The starting design is a 114-residue nanobody directed at a TlpA family protein disulfide reductase from Actinomycetota. It rests mainly on the target's loops, using all three CDRs and one face of its framework. The structures are models, and each gain, loss or tie in binding is computed rather than measured.

Target sequence: MHRRAIAVTTLVGCLLAACSSGKASPFFIRLSGRMPAVSGTTLLGESFGSADYTGKIVVVNFWNYDCPPCRQEQPVLQADWASLRSKGVSFVGVMFVGGVPAWPGDQAAARAYLQQFGVTYPVLVDDHSSIARSFAIQGIPTTVIADGNGQLRFRVLGRVRSGQLEQLINELG

Starting design: DVQLQESGGGLVQAGGSLRLSCAASGSIHGLWSIGWWRQAPGKEREFVARIRTEGELELADSVKGRFTISIDSAENTLALQMNRLKPEDTAVYYCFAYSRRFYWGQGTQVTVSS

This is the structural model for those sequences.
Amino acid sequence: MHRRAIAVTTLVGCLLAACSSGKASPFFIRLSGRMPAVSGTTLLGESFGSADYTGKIVVVNFWNYDCPPCRQEQPVLQADWASLRSKGVSFVGVMFVGGVPAWPGDQAAARAYLQQFGVTYPVLVDDHSSIARSFAIQGIPTTVIADGNGQLRFRVLGRVRSGQLEQLINELG
Amino acid sequence: DVQLQESGGGLVQAGGSLRLSCAASGSIHGLWSIGWWRQAPGKEREFVARIRTEGELELADSVKGRFTISIDSAENTLALQMNRLKPEDTAVYYCFAYSRRFYWGQGTQVTVSS
Repeated sequence: MHRRAIAVTTLVGCLLAACSSGKASPFFIRLSGRMPAVSGTTLLGESFGSADYTGKIVVVNFWNYDCPPCRQEQPVLQADWASLRSKGVSFVGVMFVGGVPAWPGDQAAARAYLQQFGVTYPVLVDDHSSIARSFAIQGIPTTVIADGNGQLRFRVLGRVRSGQLEQLINELG
Repeated sequence: DVQLQESGGGLVQAGGSLRLSCAASGSIHGLWSIGWWRQAPGKEREFVARIRTEGELELADSVKGRFTISIDSAENTLALQMNRLKPEDTAVYYCFAYSRRFYWGQGTQVTVSS
């Protein structure tokens, strides 16, 4: 026990590795500050702006149709939308385009994606990535949650897992 | 970070050909999309061609039948073969790649004389 217990302390490192090295848990960070404005024309040609989310918890999902982990999370996002939309939660997708205008082929592929996955919440194209920059988004998928007072609360890095948005939103009380 | 470096630009007569190359500092096979955009003076960047994660090829209508995009896995480079060039193809050509983040090269000038 003595030598091995000391070598086991190790295990401090082992335990730290288990705790820190990333079992595939979704990561999120807590945010503060006022949510940047989100507005524009949806992929379906509808207007979207502050009237669609003022006073509501807002889920902003940054994605692209070319993104494999975005595809993996899409059924989860759609199910959460279906469950939460009657409970004062607004969803908006923001298509990440890398600082350039979306060309017509991007929009057509994005609409095909929405139809393929049965996405029913509003989705904007982020020409020149102005919305993504205002949220300091550096990679996708990323999901941001703001509370009903327009304050940023959480950022989920990587794909959203089943139950995660409900858990975070429940924390908002 | 992935760094991208273009080469192969230059001056060519209309009807001629050029081959652009883009070297990546990391494995191209880990990227979700890699391709080419171009920017003519006074205009916004416009899409030219790309290869998606599953090997799907997409080319802008203005270059279909004239341009070919390919990856050389051994050299870890992206190529754009440009045939039957027209003066309207004159632009700075940018290599573009993305996975979780977007990466841009510095660009290479292509000038097509009439």

Numbering runs sequentially along each chain. Binder Trp32 lies against target Cys67, Pro68, Pro69 and Ile140. Binder Arg50 and Arg52 meet target Tyr65 and Asp66, with Arg50 also reaching target Asp106. In CDR3, Tyr98 hydrogen-bonds to target Asn64, Arg100 pairs backbones with target Ile140, and Phe102 covers target Phe96, Val97 and Gly98. The framework leans on target Val100, Pro101, Trp103 and His128. All changes below are in the binder.

## Leucine at 98

What does p.Tyr98Leu do in CDR3?

Result: Computed binding goes up sharply, and this mutant becomes the current lead. Tyrosine touches target Asn64 and Asp66; leucine keeps only the Asn64 contact, without the hydrogen bond. Binder Arg101 gains a hydrogen bond to the backbone of target Gln138. Removing the ring may let the loop settle better.

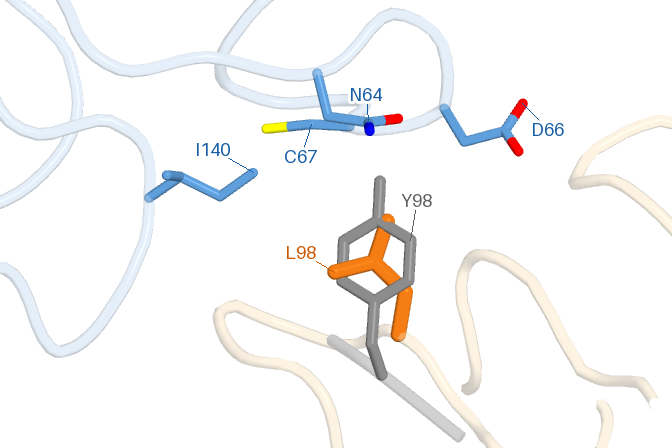
The change p.Tyr98Leu, old side chain gray and new orange, with target Asn64 and Asp66 in blue. Throughout, dashed lines are the polar contacts of just the one model drawn; the text goes by what most predictions agree on, which may be fewer bonds.

## Lysine at 98

How does a charge here, p.Leu98Lys, compare?

Result: Predicted binding is about level, so leucine stays. Lysine hydrogen-bonds to target Asn64 and forms a salt bridge with target Asp66, but binder Arg50 loses its bridge to target Asp106. These effects may cancel.

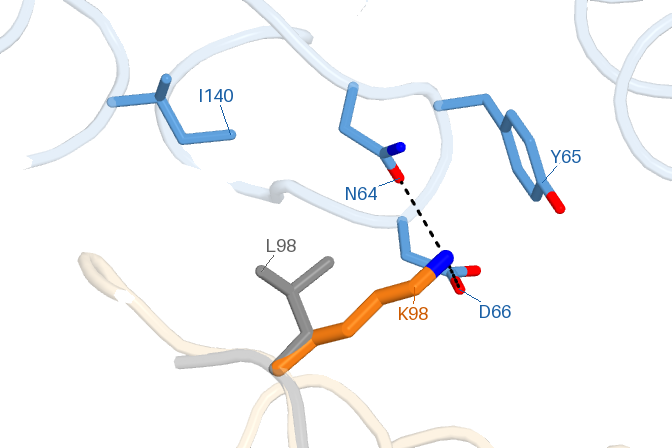
The change p.Leu98Lys beside target Asn64 and Asp66.

## Histidine at 32

What follows from p.Trp32His in CDR1?

Result: The mutant comes out far behind in the prediction. It cannot be placed reliably, so its contacts are unknown. A smaller, more polar ring probably cannot replace tryptophan's broad cover of target Cys67, Pro68, Pro69 and Ile140.

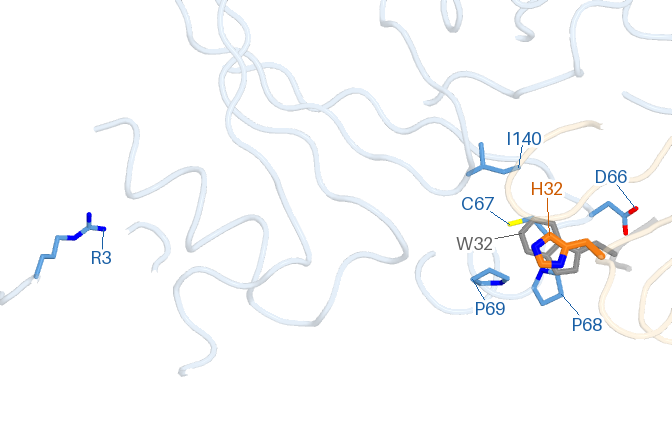
The change p.Trp32His with target Cys67, Pro68, Pro69 and Ile140.

## Positions 50 and 102

How do p.Arg50Phe and p.Phe102Thr fare together?

Result: The predicted effect is strongly negative, and no dependable binding arrangement emerges. One change removes the charge that pairs with target Asp66 and Asp106, the other the ring over target Phe96 to Gly98. Either or both could be responsible.

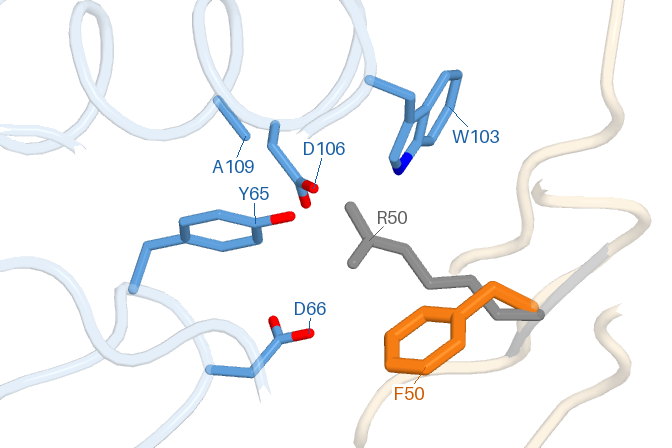
The change p.Arg50Phe, laid onto the earlier pose, near target Tyr65, Asp66 and Asp106.

## Positions 52 and 101

What about p.Arg52Tyr with p.Arg101Gly?

Result: Computed binding goes down steeply, and the mutant's placement is uncertain. In the current lead, Arg52 forms a salt bridge with target Asp66 and Arg101 hydrogen-bonds to target Gln138. Tyrosine lacks the charge and glycine may loosen CDR3, but their effects cannot be separated.

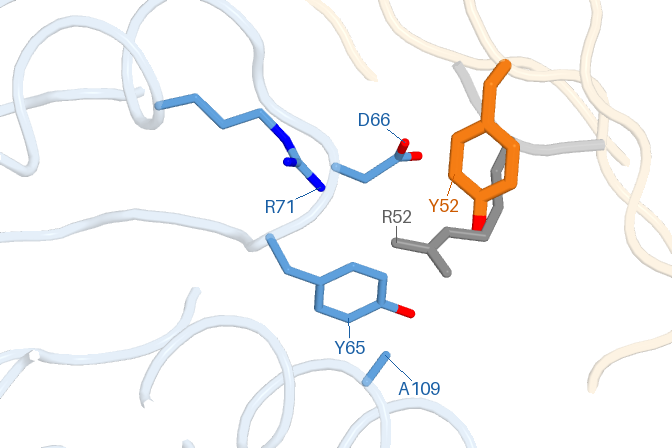
The change p.Arg52Tyr near target Tyr65, Asp66 and Arg71.

## Positions 56, 57 and 102

Where do p.Glu56Thr, p.Leu57Ile and p.Phe102Tyr take the design?

Result: It comes out ahead in the prediction, and all three are carried forward. Binder positions 56 and 57 make no lasting target contact before or after. Tyr102 keeps target Phe96 and Gly98 but loses Val97. Binder Trp32 gains contact with target Asp66, while Arg50 loses its bridge there. These contacts do not clearly explain the gain.

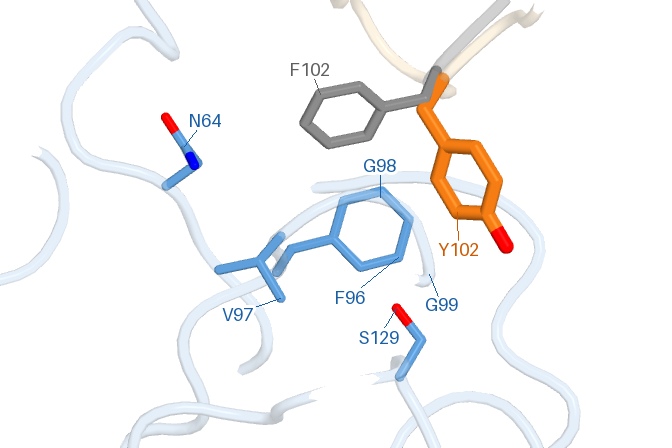
The change p.Phe102Tyr with target Phe96, Val97 and Gly98.

## Tryptophan at 96

What happens at the binder's own Phe96 with p.Phe96Trp?

Result: The predicted effect is roughly neutral, and phenylalanine stays. The larger ring loses contact with target Gly98, perhaps offset by binder Tyr102 touching target Val97 and hydrogen-bonding to target Asn64.

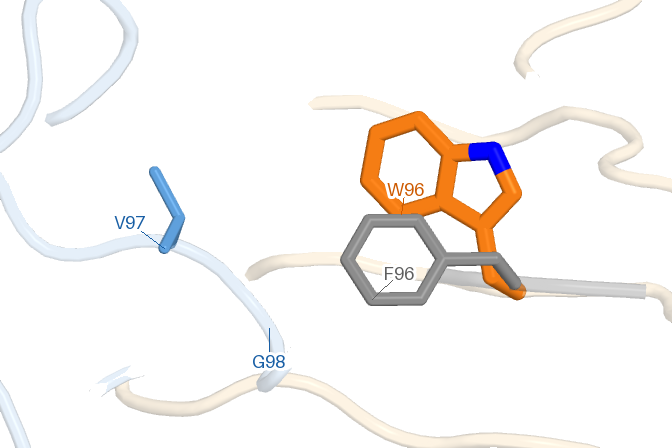
The change p.Phe96Trp near target Val97 and Gly98.

## Phenylalanine at 102

What does the reversal p.Tyr102Phe show?

Result: Computed binding holds about steady, and the current lead keeps Tyr102. Phenylalanine regains target Val97, and binder Arg50 again bridges to target Asp66. The hydroxyl seems dispensable, suggesting that the earlier gain comes from position 56, 57 or both.

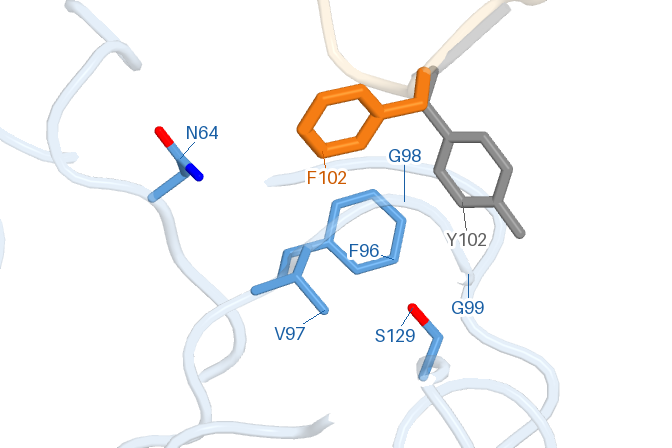
The change p.Tyr102Phe beside target Phe96, Val97 and Gly98.

## Leucine at 53

How does CDR2 respond to p.Thr53Leu?

Result: The predicted effect is positive, giving a new current lead. Threonine has no stable target contact, whereas leucine reaches target Pro68. It plausibly extends the nonpolar cover that binder Trp32 gives this proline.

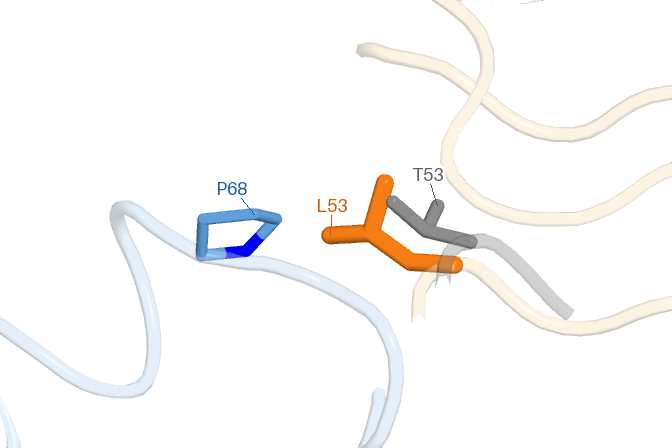
The change p.Thr53Leu with target Pro68.

## Positions 34 and 99

What comes of pairing p.Ile34Val with p.Ser99Tyr?

Result: Computed binding goes up, and both changes are kept. Serine only grazes target Ile140, and neither new residue holds a target contact. However, binder Ser33 and Leu53 now meet target Asp66, and binder Arg101 meets target Phe96. The benefit may be indirect, through loop shape, and cannot be assigned to either change.

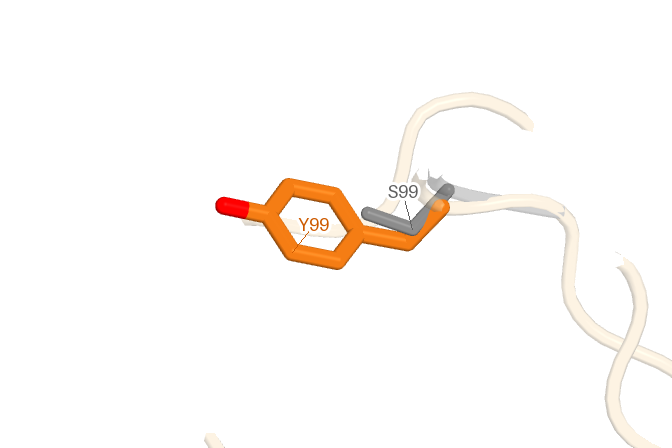
The change p.Ser99Tyr, with no target residue near enough to draw.

## Tyrosine at 50

What does p.Arg50Tyr do alone?

Result: This mutant falls far behind in the prediction. Arginine hydrogen-bonds to target Tyr65 and pairs with target Asp106; tyrosine instead touches target Gln138 as the binder shifts. The long, positive side chain probably helps fix the binder's orientation.

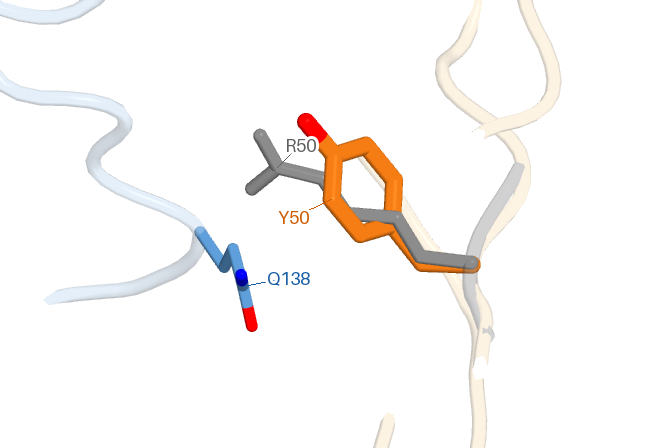
The change p.Arg50Tyr near target Gln138, with the old binder laid onto the new pose.

## Positions 50 and 98

And p.Arg50Ala combined with p.Leu98Phe?

Result: Computed binding drops a long way. Alanine loses target Tyr65 and Asp106. Phenylalanine adds target Phe96 and Ile140 to leucine's contacts, but binder Trp32 loses Ile140. The missing arginine could explain the drop, though crowding by the ring may contribute.

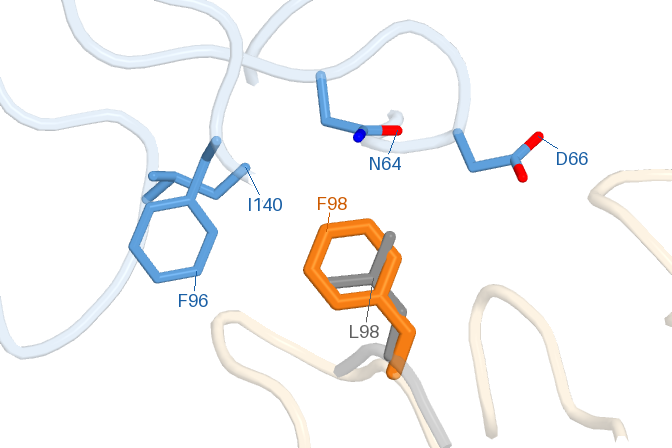
The change p.Leu98Phe among target Asn64, Asp66, Phe96 and Ile140.

## Threonine at 34

Where does p.Val34Thr leave the design?

Result: The prediction is roughly a tie, so valine remains. The two are similar in shape and neither steadily touches the target, which may explain the tolerance.

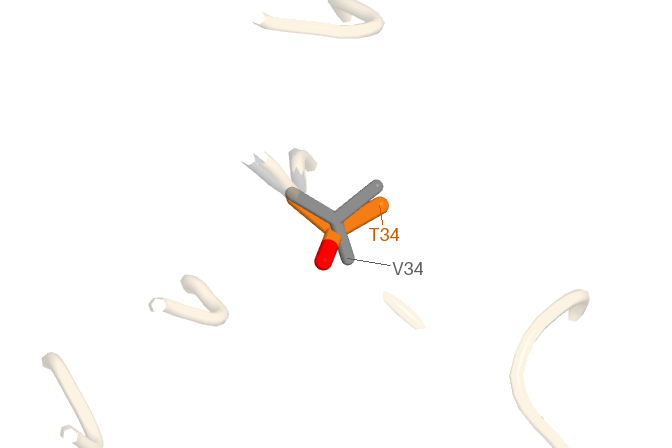
The change p.Val34Thr, with no target residue close enough to show.

## Positions 32 and 53

What is the effect of p.Trp32Leu plus p.Leu53Val?

Result: The predicted effect is heavily negative, with no trustworthy placement on the target. Both original residues rest on target Asp66 and Pro68, and shrinking them probably uncovers that patch. This fits the histidine mutant, although neither change is isolated here.

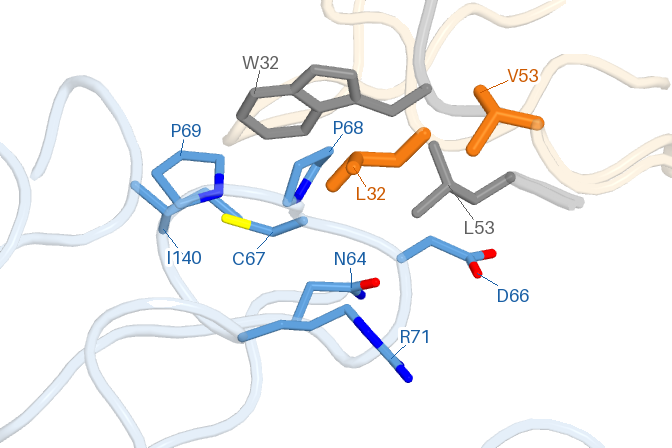
The changes p.Trp32Leu and p.Leu53Val, laid onto the earlier pose, near target Asp66, Pro68 and Pro69.

## Lysine at 52

How does p.Arg52Lys compare with the current lead?

Result: Computed binding goes down, and arginine stays. Arginine lies against target Tyr65 and forms a salt bridge with target Asp66, while lysine merely brushes both. Charge alone seems insufficient; arginine's reach and flat guanidinium group probably matter.

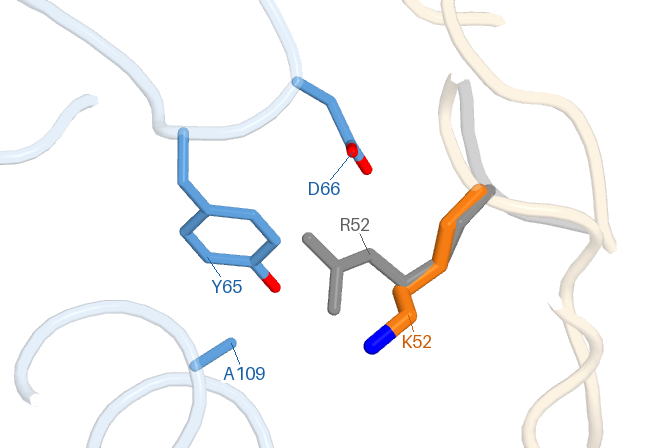
The change p.Arg52Lys beside target Tyr65 and Asp66.

## The resulting design

The best design carries p.Ile34Val, p.Thr53Leu, p.Glu56Thr, p.Leu57Ile, p.Tyr98Leu, p.Ser99Tyr and p.Phe102Tyr. It comes out far ahead of the start in the prediction, with a confidently modelled interface.

Final sequence: DVQLQESGGGLVQAGGSLRLSCAASGSIHGLWSVGWWRQAPGKEREFVARIRLEGTIELADSVKGRFTISIDSAENTLALQMNRLKPEDTAVYYCFALYRRYYWGQGTQVTVSS

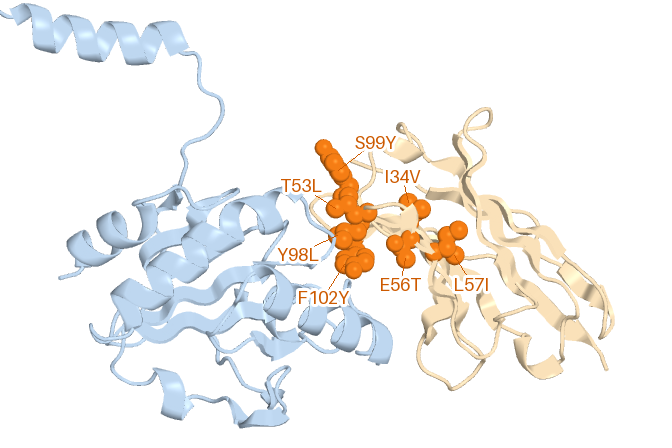
The whole complex, target pale blue and binder pale orange, with side chains that differ from the start as orange spheres.

What does this target want? The predictions favor broad nonpolar cover around target Pro68, from binder Trp32 and Leu53, and arginines at binder positions 50 and 52 facing target Tyr65, Asp66 and Asp106. At binder position 98 they prefer leucine or lysine to tyrosine, and at 102 they accept phenylalanine or tyrosine. The framework contacts and the backbone bond from binder Arg100 persist, but those residues are untested.

The predictions argue against shrinking binder Trp32, replacing either CDR2 arginine, or assuming that an added hydrogen bond or salt bridge means a net gain.